The target is the phage gp6-like head-tail connector protein from Ruminococcus.

Target sequence: MLESLKNSLRISHNKLDSDIMSNVDACMEDLKRVGVFVPFDADDCSAILKKAIENYVKWQYDFNGKGEDFRKNYERLRDALSLNEDYTEGI

Starting antibody Fv (each chain numbered sequentially; H: marks heavy-chain residues, L: light-chain residues, and no prefix the target): VH: DVQLQQSGAELVRPGASVKLSCKASGYTFTKAYMHWVKQTPVHGLEWIGAIDPRNGGTAYSQKFKGKATKTADKSSSTAYMELRSLTSEDSAVYYCTIESLRYFALAYWGQGTLVTVSS VL: DIVMTQSPKSMSMSVGERVTLSCKASENFSKYLSWYQQKPEQSPKLLIYGASNRATGVPDRFTGSGSATDFTLTLSSVQAEDLADYYCGQAGKTPGTFGAGTKLELK

A model of the two together, with the target as the first chain:
Amino acid sequence: MLESLKNSLRISHNKLDSDIMSNVDACMEDLKRVGVFVPFDADDCSAILKKAIENYVKWQYDFNGKGEDFRKNYERLRDALSLNEDYTEGI
Amino acid sequence: DVQLQQSGAELVRPGASVKLSCKASGYTFTKAYMHWVKQTPVHGLEWIGAIDPRNGGTAYSQKFKGKATKTADKSSSTAYMELRSLTSEDSAVYYCTIESLRYFALAYWGQGTLVTVSS
Amino acid sequence: DIVMTQSPKSMSMSVGERVTLSCKASENFSKYLSWYQQKPEQSPKLLIYGASNRATGVPDRFTGSGSATDFTLTLSSVQAEDLADYYCGQAGKTPGTFGAGTKLELK
């Protein structure tokens, strides 16, 4: 997870590692908030959950000045997942 | 109705291992985290760990790493916890319990399994 | 780890009295605080989630309140059936943690 996010953000150093993972954790909490059933470890996420996390993190960093586009993409993915029985809590 | 039926009481010798079970019903087993909690008079409620039944991913309290191993069987909707190298400190009541993300809380509890480690 | 400190360790009350139990967390988290009731020889039962929301079937004499690090459970009028141990806890952040409990006894 961390290394693929760093590659996607075009970051080659380690100075932001803890901040990136803090934003991953925040995304996981926001997904839980809307009833999306996520694994304990972000590395165990399915591809679509990893894509949601990527958009969330790029939003936080305003990647290429396109933060608003990443926010809209994240929110669309999150809301679609919350309505999909395959990705929601059953309790 | 959500129900967690735990295996019966265990009387075991020091150094042995025991495998506790928790059979779930009334919900889709793969759509909630299963947690385990230890209770003693001295320490009260102690969180042991949790399992994601979809992929078998686990989280453990540092205190219980190496002591407890959790597994889940999707086909029988049953979670298991094995306790190894038992000592008198492992004598306790052990609960399985389900986390609900709507509550961010342990919403449903099994009846508990008493484990007694006799010297 | 989020350390939960409960007070008092025990208290003795008469039926009809107002009771306030305290739970203090070692760091700010308001969203994940839960209260559990455990009657003698029974499993814990969820009373309050999200610091202030009553679980299904919990009488309205139970009120959770607080934020950040300071939380309370209030019984507006203690009943005989409220004899129990009360625990605060959280399981939303790994590792899950509980307070040591407060024992409520009736005089």

All structures and binding outcomes here are predicted by computation, and none comes from an experiment.

## Variant 1: H:Asp52Ala

H:Asp52Ala, in CDR-H2, leaves predicted binding about level with the starting design. The aspartate lies against Phe40, and the smaller alanine keeps that contact while also touching Phe37. Nearby, H:Ala59 meets Phe40, H:Arg54 trades its backbone hydrogen bond at Phe37 for one at Asp86, and H:Lys31 bonds to the backbone of Thr88. The carboxylate appears dispensable in this setting. The starting design remains the running best.

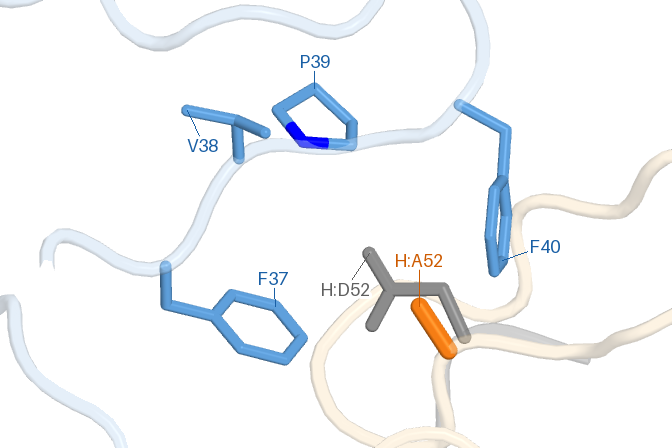
H:Asp52Ala beside Phe37, Val38, Pro39 and Phe40, with the old side chain in gray, the new one in orange and target residues in blue. Only one of the repeated predictions is pictured each time, with dashes for its possible hydrogen bonds; some don't hold up in repeat predictions, and the text doesn't count them.

## Variant 2: H:Lys31Arg and H:Arg54Met

Together, H:Lys31Arg and H:Arg54Met bring a large predicted gain. In CDR-H1, the lysine lies against Glu89 and Gly90 and hydrogen bonds to the backbones of Glu85 and Gly90. Arginine keeps those bonds, adds one to the Thr88 backbone, and rests against Phe37, Asp86 and Glu89. Its broad guanidinium group can donate hydrogen bonds in several directions, which plausibly suits this acidic loop.

In CDR-H2, methionine gives up the hold that H:Arg54 has on Phe37 and finds no lasting partner. Elsewhere, H:Thr28 pairs backbone to backbone with Gly90 and H:Tyr33 bonds to the Phe40 backbone, while H:Ala32 loses its packing with Ile91. This variant alone cannot divide the credit between its mutations. Both carry forward in the new running best.

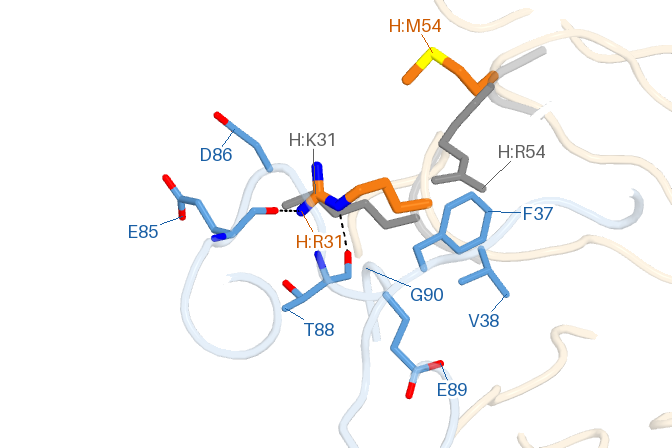
H:Lys31Arg and H:Arg54Met, shown with Phe37, Val38, Glu85, Asp86, Thr88, Glu89 and Gly90.

## Variant 3: H:Arg31Lys

With H:Arg31Lys, the design underperforms the running best in silico by a wide margin. No reliable binding pose emerges. Lysine keeps the positive charge, so the arginine's reach and hydrogen-bonding geometry probably matter for spanning Phe37 and the Glu85 to Gly90 stretch. This sequence is also the starting design with only H:Arg54Met, so the methionine does not produce the earlier gain by itself. H:Arg31 stays.

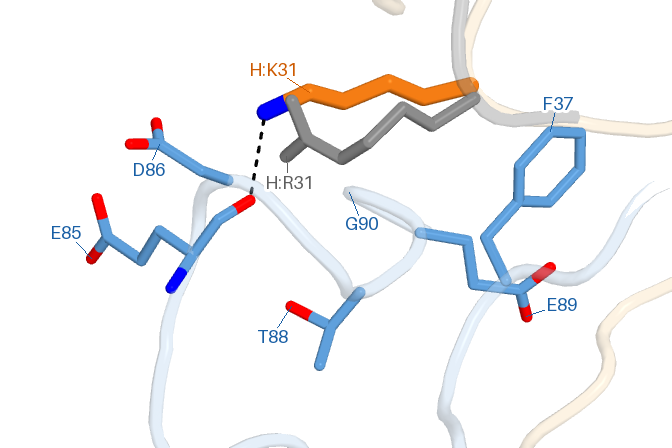
H:Arg31Lys with Phe37, Glu85, Asp86, Thr88, Glu89 and Gly90.

## Variant 4: L:Tyr32Phe

The predicted effect of L:Tyr32Phe is roughly neutral. This CDR-L1 tyrosine rests against Glu29, on a target helix, and hydrogen bonds to it. Phenylalanine keeps the ring contact but has no hydroxyl for the bond. That bond seems to add little, perhaps because water can satisfy the glutamate equally well. The running best keeps its tyrosine.

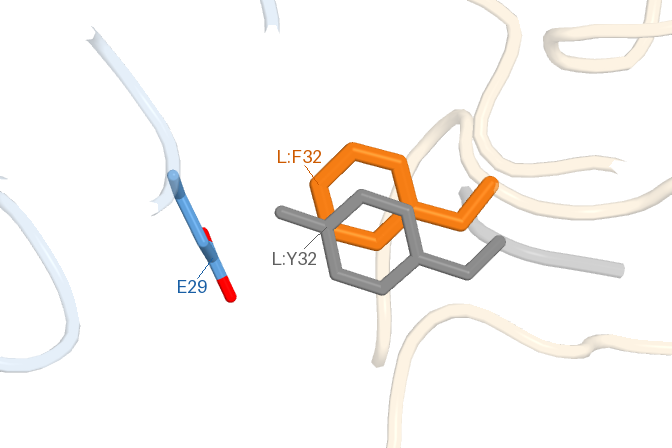
L:Tyr32Phe next to Glu29.

## Variant 5: H:Ser100Asp

H:Ser100Asp causes a large predicted loss. The CDR-H3 serine only grazes Glu89 and Ile91, yet with aspartate the complex cannot be modelled with confidence. A likely reason is that a larger, negatively charged side chain is unwelcome beside Glu89, though a change in loop shape is also possible. The serine is retained.

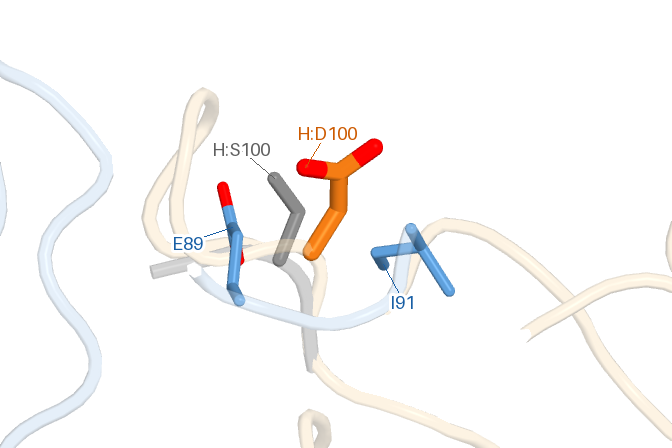
H:Ser100Asp overlaid on the earlier design's pose, near Glu89 and Ile91.

## Variant 6: H:Tyr33Phe

By the score, H:Tyr33Phe is far inferior to the running best. This CDR-H1 tyrosine sets its ring against Phe37, Pro39 and Phe40 and hydrogen bonds to the backbone from Val38 to Phe40. Removing only the hydroxyl leaves no dependable pose. Unlike the hydroxyl of L:Tyr32, this one appears essential, probably because it satisfies backbone groups that the interface shields from water. The mutation is dropped.

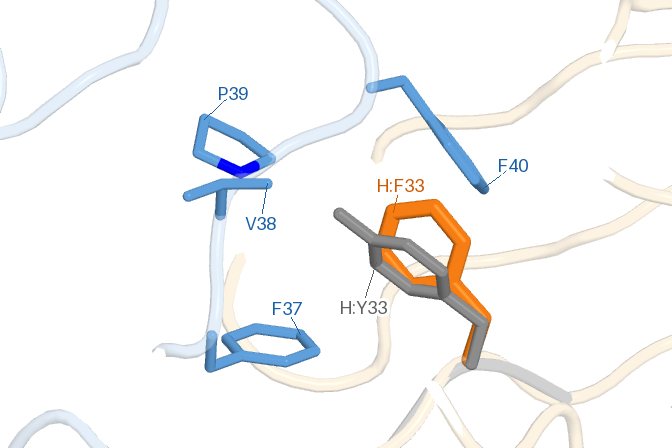
H:Tyr33Phe superimposed on the earlier design's pose, with Phe37, Val38, Pro39 and Phe40.

## Variant 7: H:Tyr33Asp

For H:Tyr33Asp, the predicted effect is strongly negative. Again the model settles on no convincing pose. Aspartate is polar, but it is much shorter than tyrosine and puts a charge where the ring meets nonpolar side chains. Taken with the phenylalanine result, this suggests that the site needs both a ring and a hydrogen-bonding tip. H:Tyr33 remains.

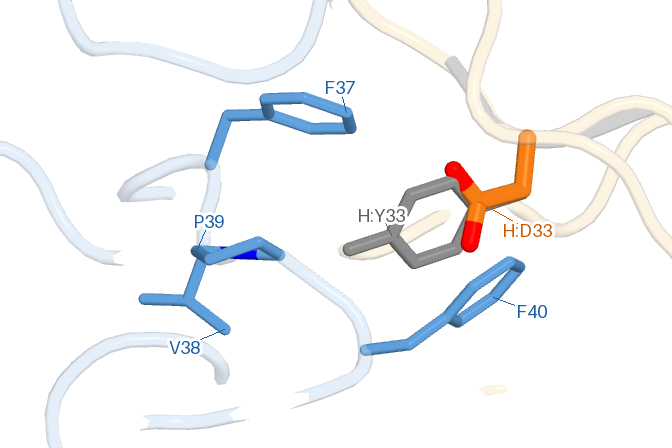
H:Tyr33Asp placed on the earlier design's pose, with target residues Phe37 through Phe40.

## Variant 8: H:Arg31Phe and H:Glu99Asp

Combining H:Arg31Phe with H:Glu99Asp gives a large predicted loss. The variant has no trustworthy pose. Phenylalanine offers neither the charge nor the side-chain hydrogen bonds that arginine brings to the acidic loop. H:Glu99, in CDR-H3, only brushes Glu89 and Ile91, but shortening it could disturb its own loop. Losing the arginine is a plausible cause given the lysine result, although the two effects are not separated. Neither mutation is kept.

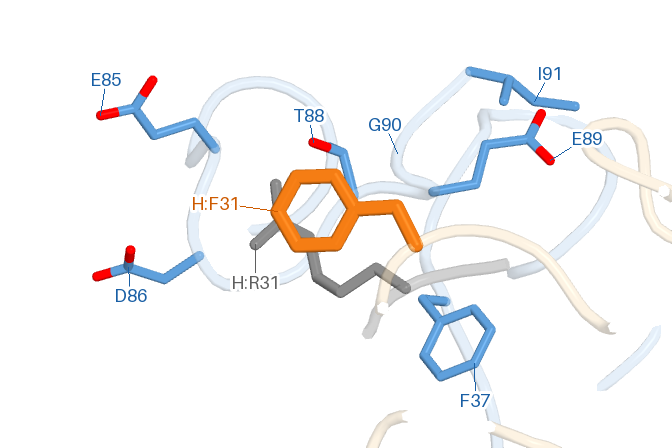
H:Arg31Phe overlaid on the earlier design's pose, with Phe37, Glu85, Asp86 and Thr88 through Ile91.

## Variant 9: H:Tyr103Glu

The H:Tyr103Glu variant outperforms the running best in silico. Neither residue at this CDR-H3 position makes a persistent contact with the target, and the only change at the interface is that H:Tyr33 loses its bond to the Phe40 backbone. The contacts therefore do not explain the result, which may be an indirect effect on the loop. H:Glu103 joins H:Arg31 and H:Met54 in the new running best.

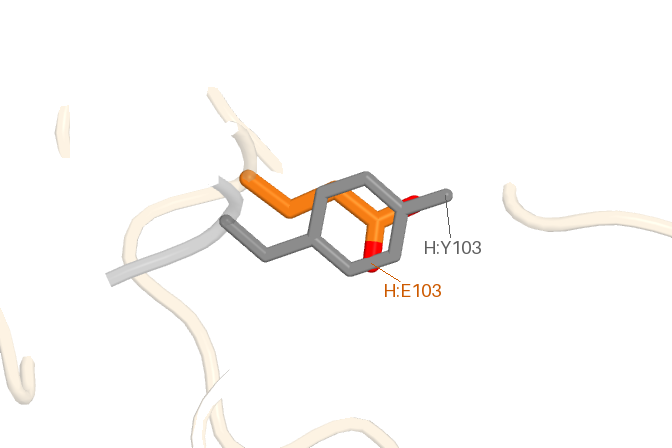
H:Tyr103Glu, with no target residue close enough to be drawn.

## Variant 10: H:Tyr27Gln

H:Tyr27Gln results in a predicted loss. Both side chains at this CDR-H1 position touch Gly90 and Ile91 at the target's C-terminus, and the variant also brings framework residue H:Val2 against Ile91. The partners are the same, but a flexible, polar glutamine probably covers the isoleucine less well than a broad aromatic ring. The tyrosine stays.

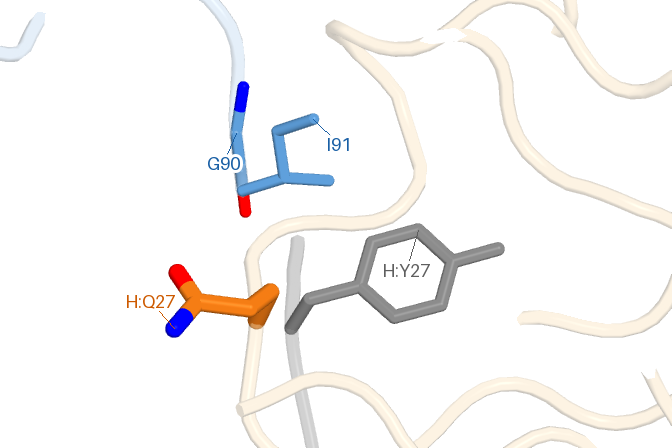
H:Tyr27Gln beside Gly90 and Ile91.

## Variant 11: H:Thr28Ser and H:Leu101Ile

The pair H:Thr28Ser and H:Leu101Ile is inferior to the running best by the score. Serine preserves the threonine's packing and backbone bond with Gly90. In CDR-H3, isoleucine, like leucine, meets Lys32, Phe37 and Glu89 and bonds to Glu89 through its own backbone. H:Arg31 gains contact with Gly90, while H:Phe104 loses Arg33. Isoleucine branches closer to the backbone and may fit less well, but the contacts change too little to assign the cause to either mutation. Both are left behind.

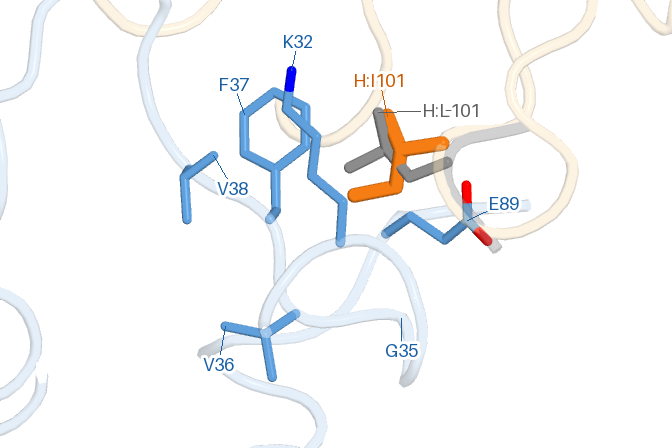
H:Leu101Ile with Lys32, Gly35, Val36, Phe37, Val38 and Glu89.

## Variant 12: H:Phe104Glu

The predicted effect of H:Phe104Glu is negative. The CDR-H3 phenylalanine lies across Glu29, Lys32 and Arg33 on the target helix. Glutamate might be expected to pair with the basic residues, but it forms no stable contact. L:Tyr32 also lets go of Glu29, while H:Arg31 picks up Asp86. This patch seems to prefer a ring against its long side chains, and Glu29 may repel an added acid. H:Phe104 is retained.

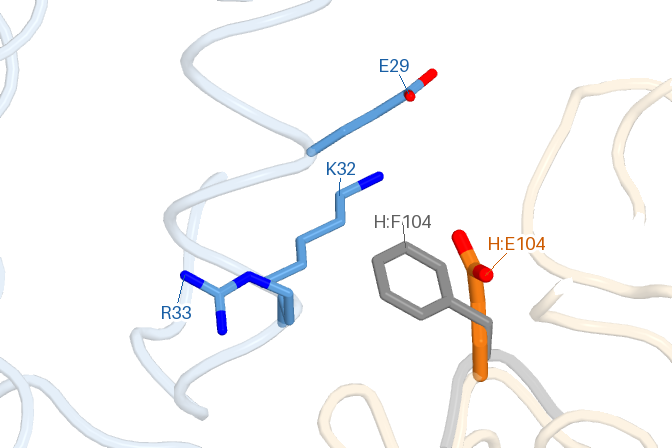
H:Phe104Glu near Glu29, Lys32 and Arg33.

## Variant 13: H:Ala32Tyr and H:Ile51Leu

With H:Ala32Tyr and H:Ile51Leu, the design underperforms heavily in silico. The CDR-H1 alanine makes only glancing contact with Phe37 and Ile91, whereas tyrosine presses on Gly90 and bonds to its backbone. H:Leu101 also reaches Gly35. However, H:Tyr27 loses Gly90 and Ile91, and H:Thr28 loses its backbone bond to Gly90. Position H:51, in CDR-H2, just skims Phe40 with either residue. The bulky tyrosine may displace the target's tail from its seat, though the leucine's share is unknown. The running best is unchanged.

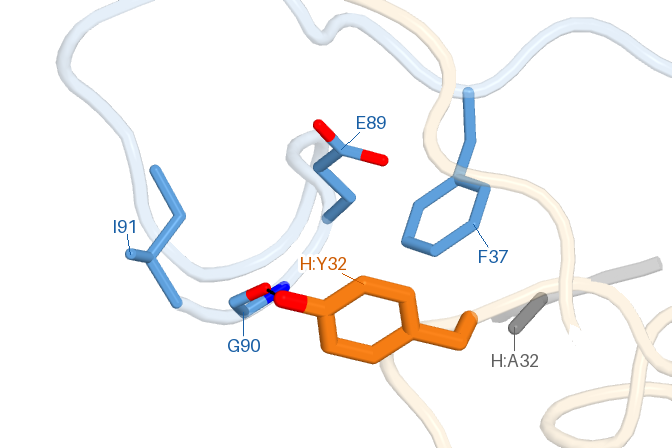
H:Ala32Tyr with Phe37, Glu89, Gly90 and Ile91.

## Variant 14: H:Arg102Lys

A large predicted loss follows from H:Arg102Lys. The CDR-H3 arginine touches Gly35 and holds Glu89 through both a salt bridge and a hydrogen bond from its own backbone. Lysine keeps only the Gly35 contact. As at H:31, charge alone appears insufficient, and the longer, forked arginine is probably needed to reach the carboxylate. H:Arg102 stays.

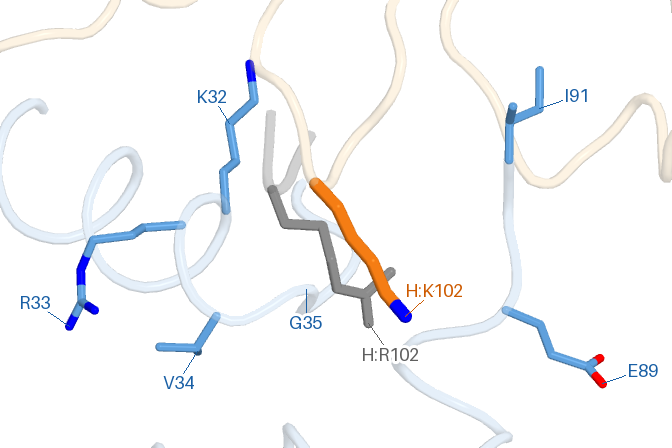
H:Arg102Lys with Lys32, Arg33, Val34, Gly35, Glu89 and Ile91.

## Variant 15: H:Leu101Phe

H:Leu101Phe is superior to the running best by the score. Phenylalanine keeps the leucine's contacts with Lys32, Phe37 and Glu89, including the backbone bond to Glu89. Around it, H:Arg31 gains contact with Asp86, and H:Tyr33 bonds to the backbones of Pro39 and Phe40. The larger, flat ring may fill the space between Lys32 and Phe37 more fully and steady the neighboring contacts. The mutation is carried forward.

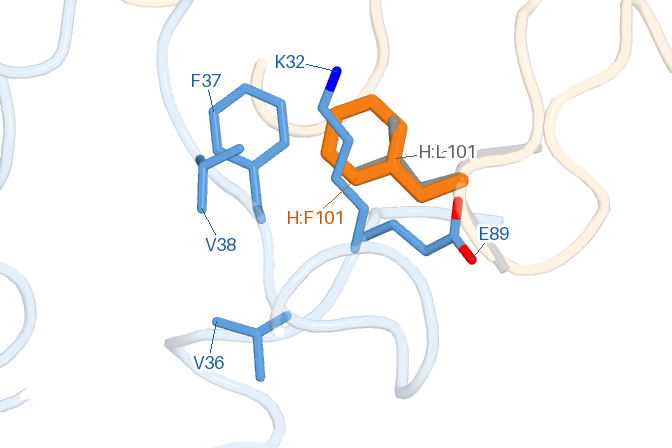
H:Leu101Phe among Lys32, Val36, Phe37, Val38 and Glu89.

## The final design

Variant 15 is the best design overall, with a large predicted gain over the start and a confidently modelled interface. It carries H:Lys31Arg, H:Arg54Met, H:Leu101Phe and H:Tyr103Glu.

Final sequence: VH: DVQLQQSGAELVRPGASVKLSCKASGYTFTRAYMHWVKQTPVHGLEWIGAIDPMNGGTAYSQKFKGKATKTADKSSSTAYMELRSLTSEDSAVYYCTIESFREFALAYWGQGTLVTVSS VL: DIVMTQSPKSMSMSVGERVTLSCKASENFSKYLSWYQQKPEQSPKLLIYGASNRATGVPDRFTGSGSATDFTLTLSSVQAEDLADYYCGQAGKTPGTFGAGTKLELK

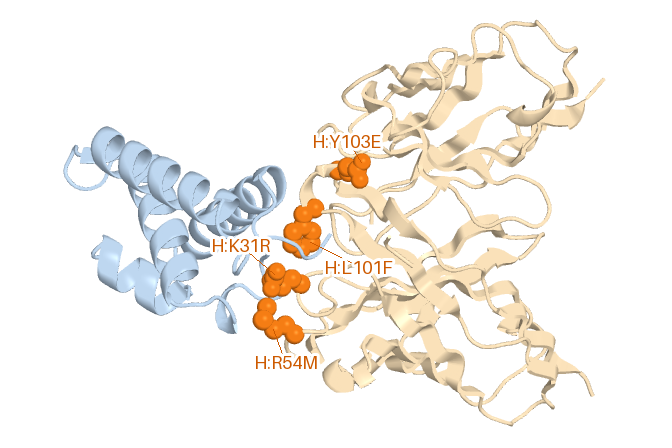
The final complex, with the target in pale blue, the binder in pale orange and side chains that differ from the start as orange spheres.

## What this target wants

The predictions favor a binder that holds the acidic C-terminal loop with arginines, H:Arg31 along the backbone from Glu85 to Gly90 and H:Arg102 against Glu89. They also favor aromatic rings on the surrounding surfaces: H:Tyr27 over Ile91, H:Phe101 against Lys32 and Phe37, and H:Phe104 across the helix. On the Phe37 to Phe40 loop, H:Tyr33 appears to need both its ring and its hydroxyl. Glutamate is preferred to tyrosine at H:103, for reasons the contacts leave open, while the H:Asp52 carboxylate and the L:Tyr32 hydroxyl seem optional in the designs where they are replaced.

The same predictions argue against lysine in place of either arginine, and against acids at H:33, H:100 or H:104. Added bulk at H:32 is also suspect, although it is tested only alongside another mutation.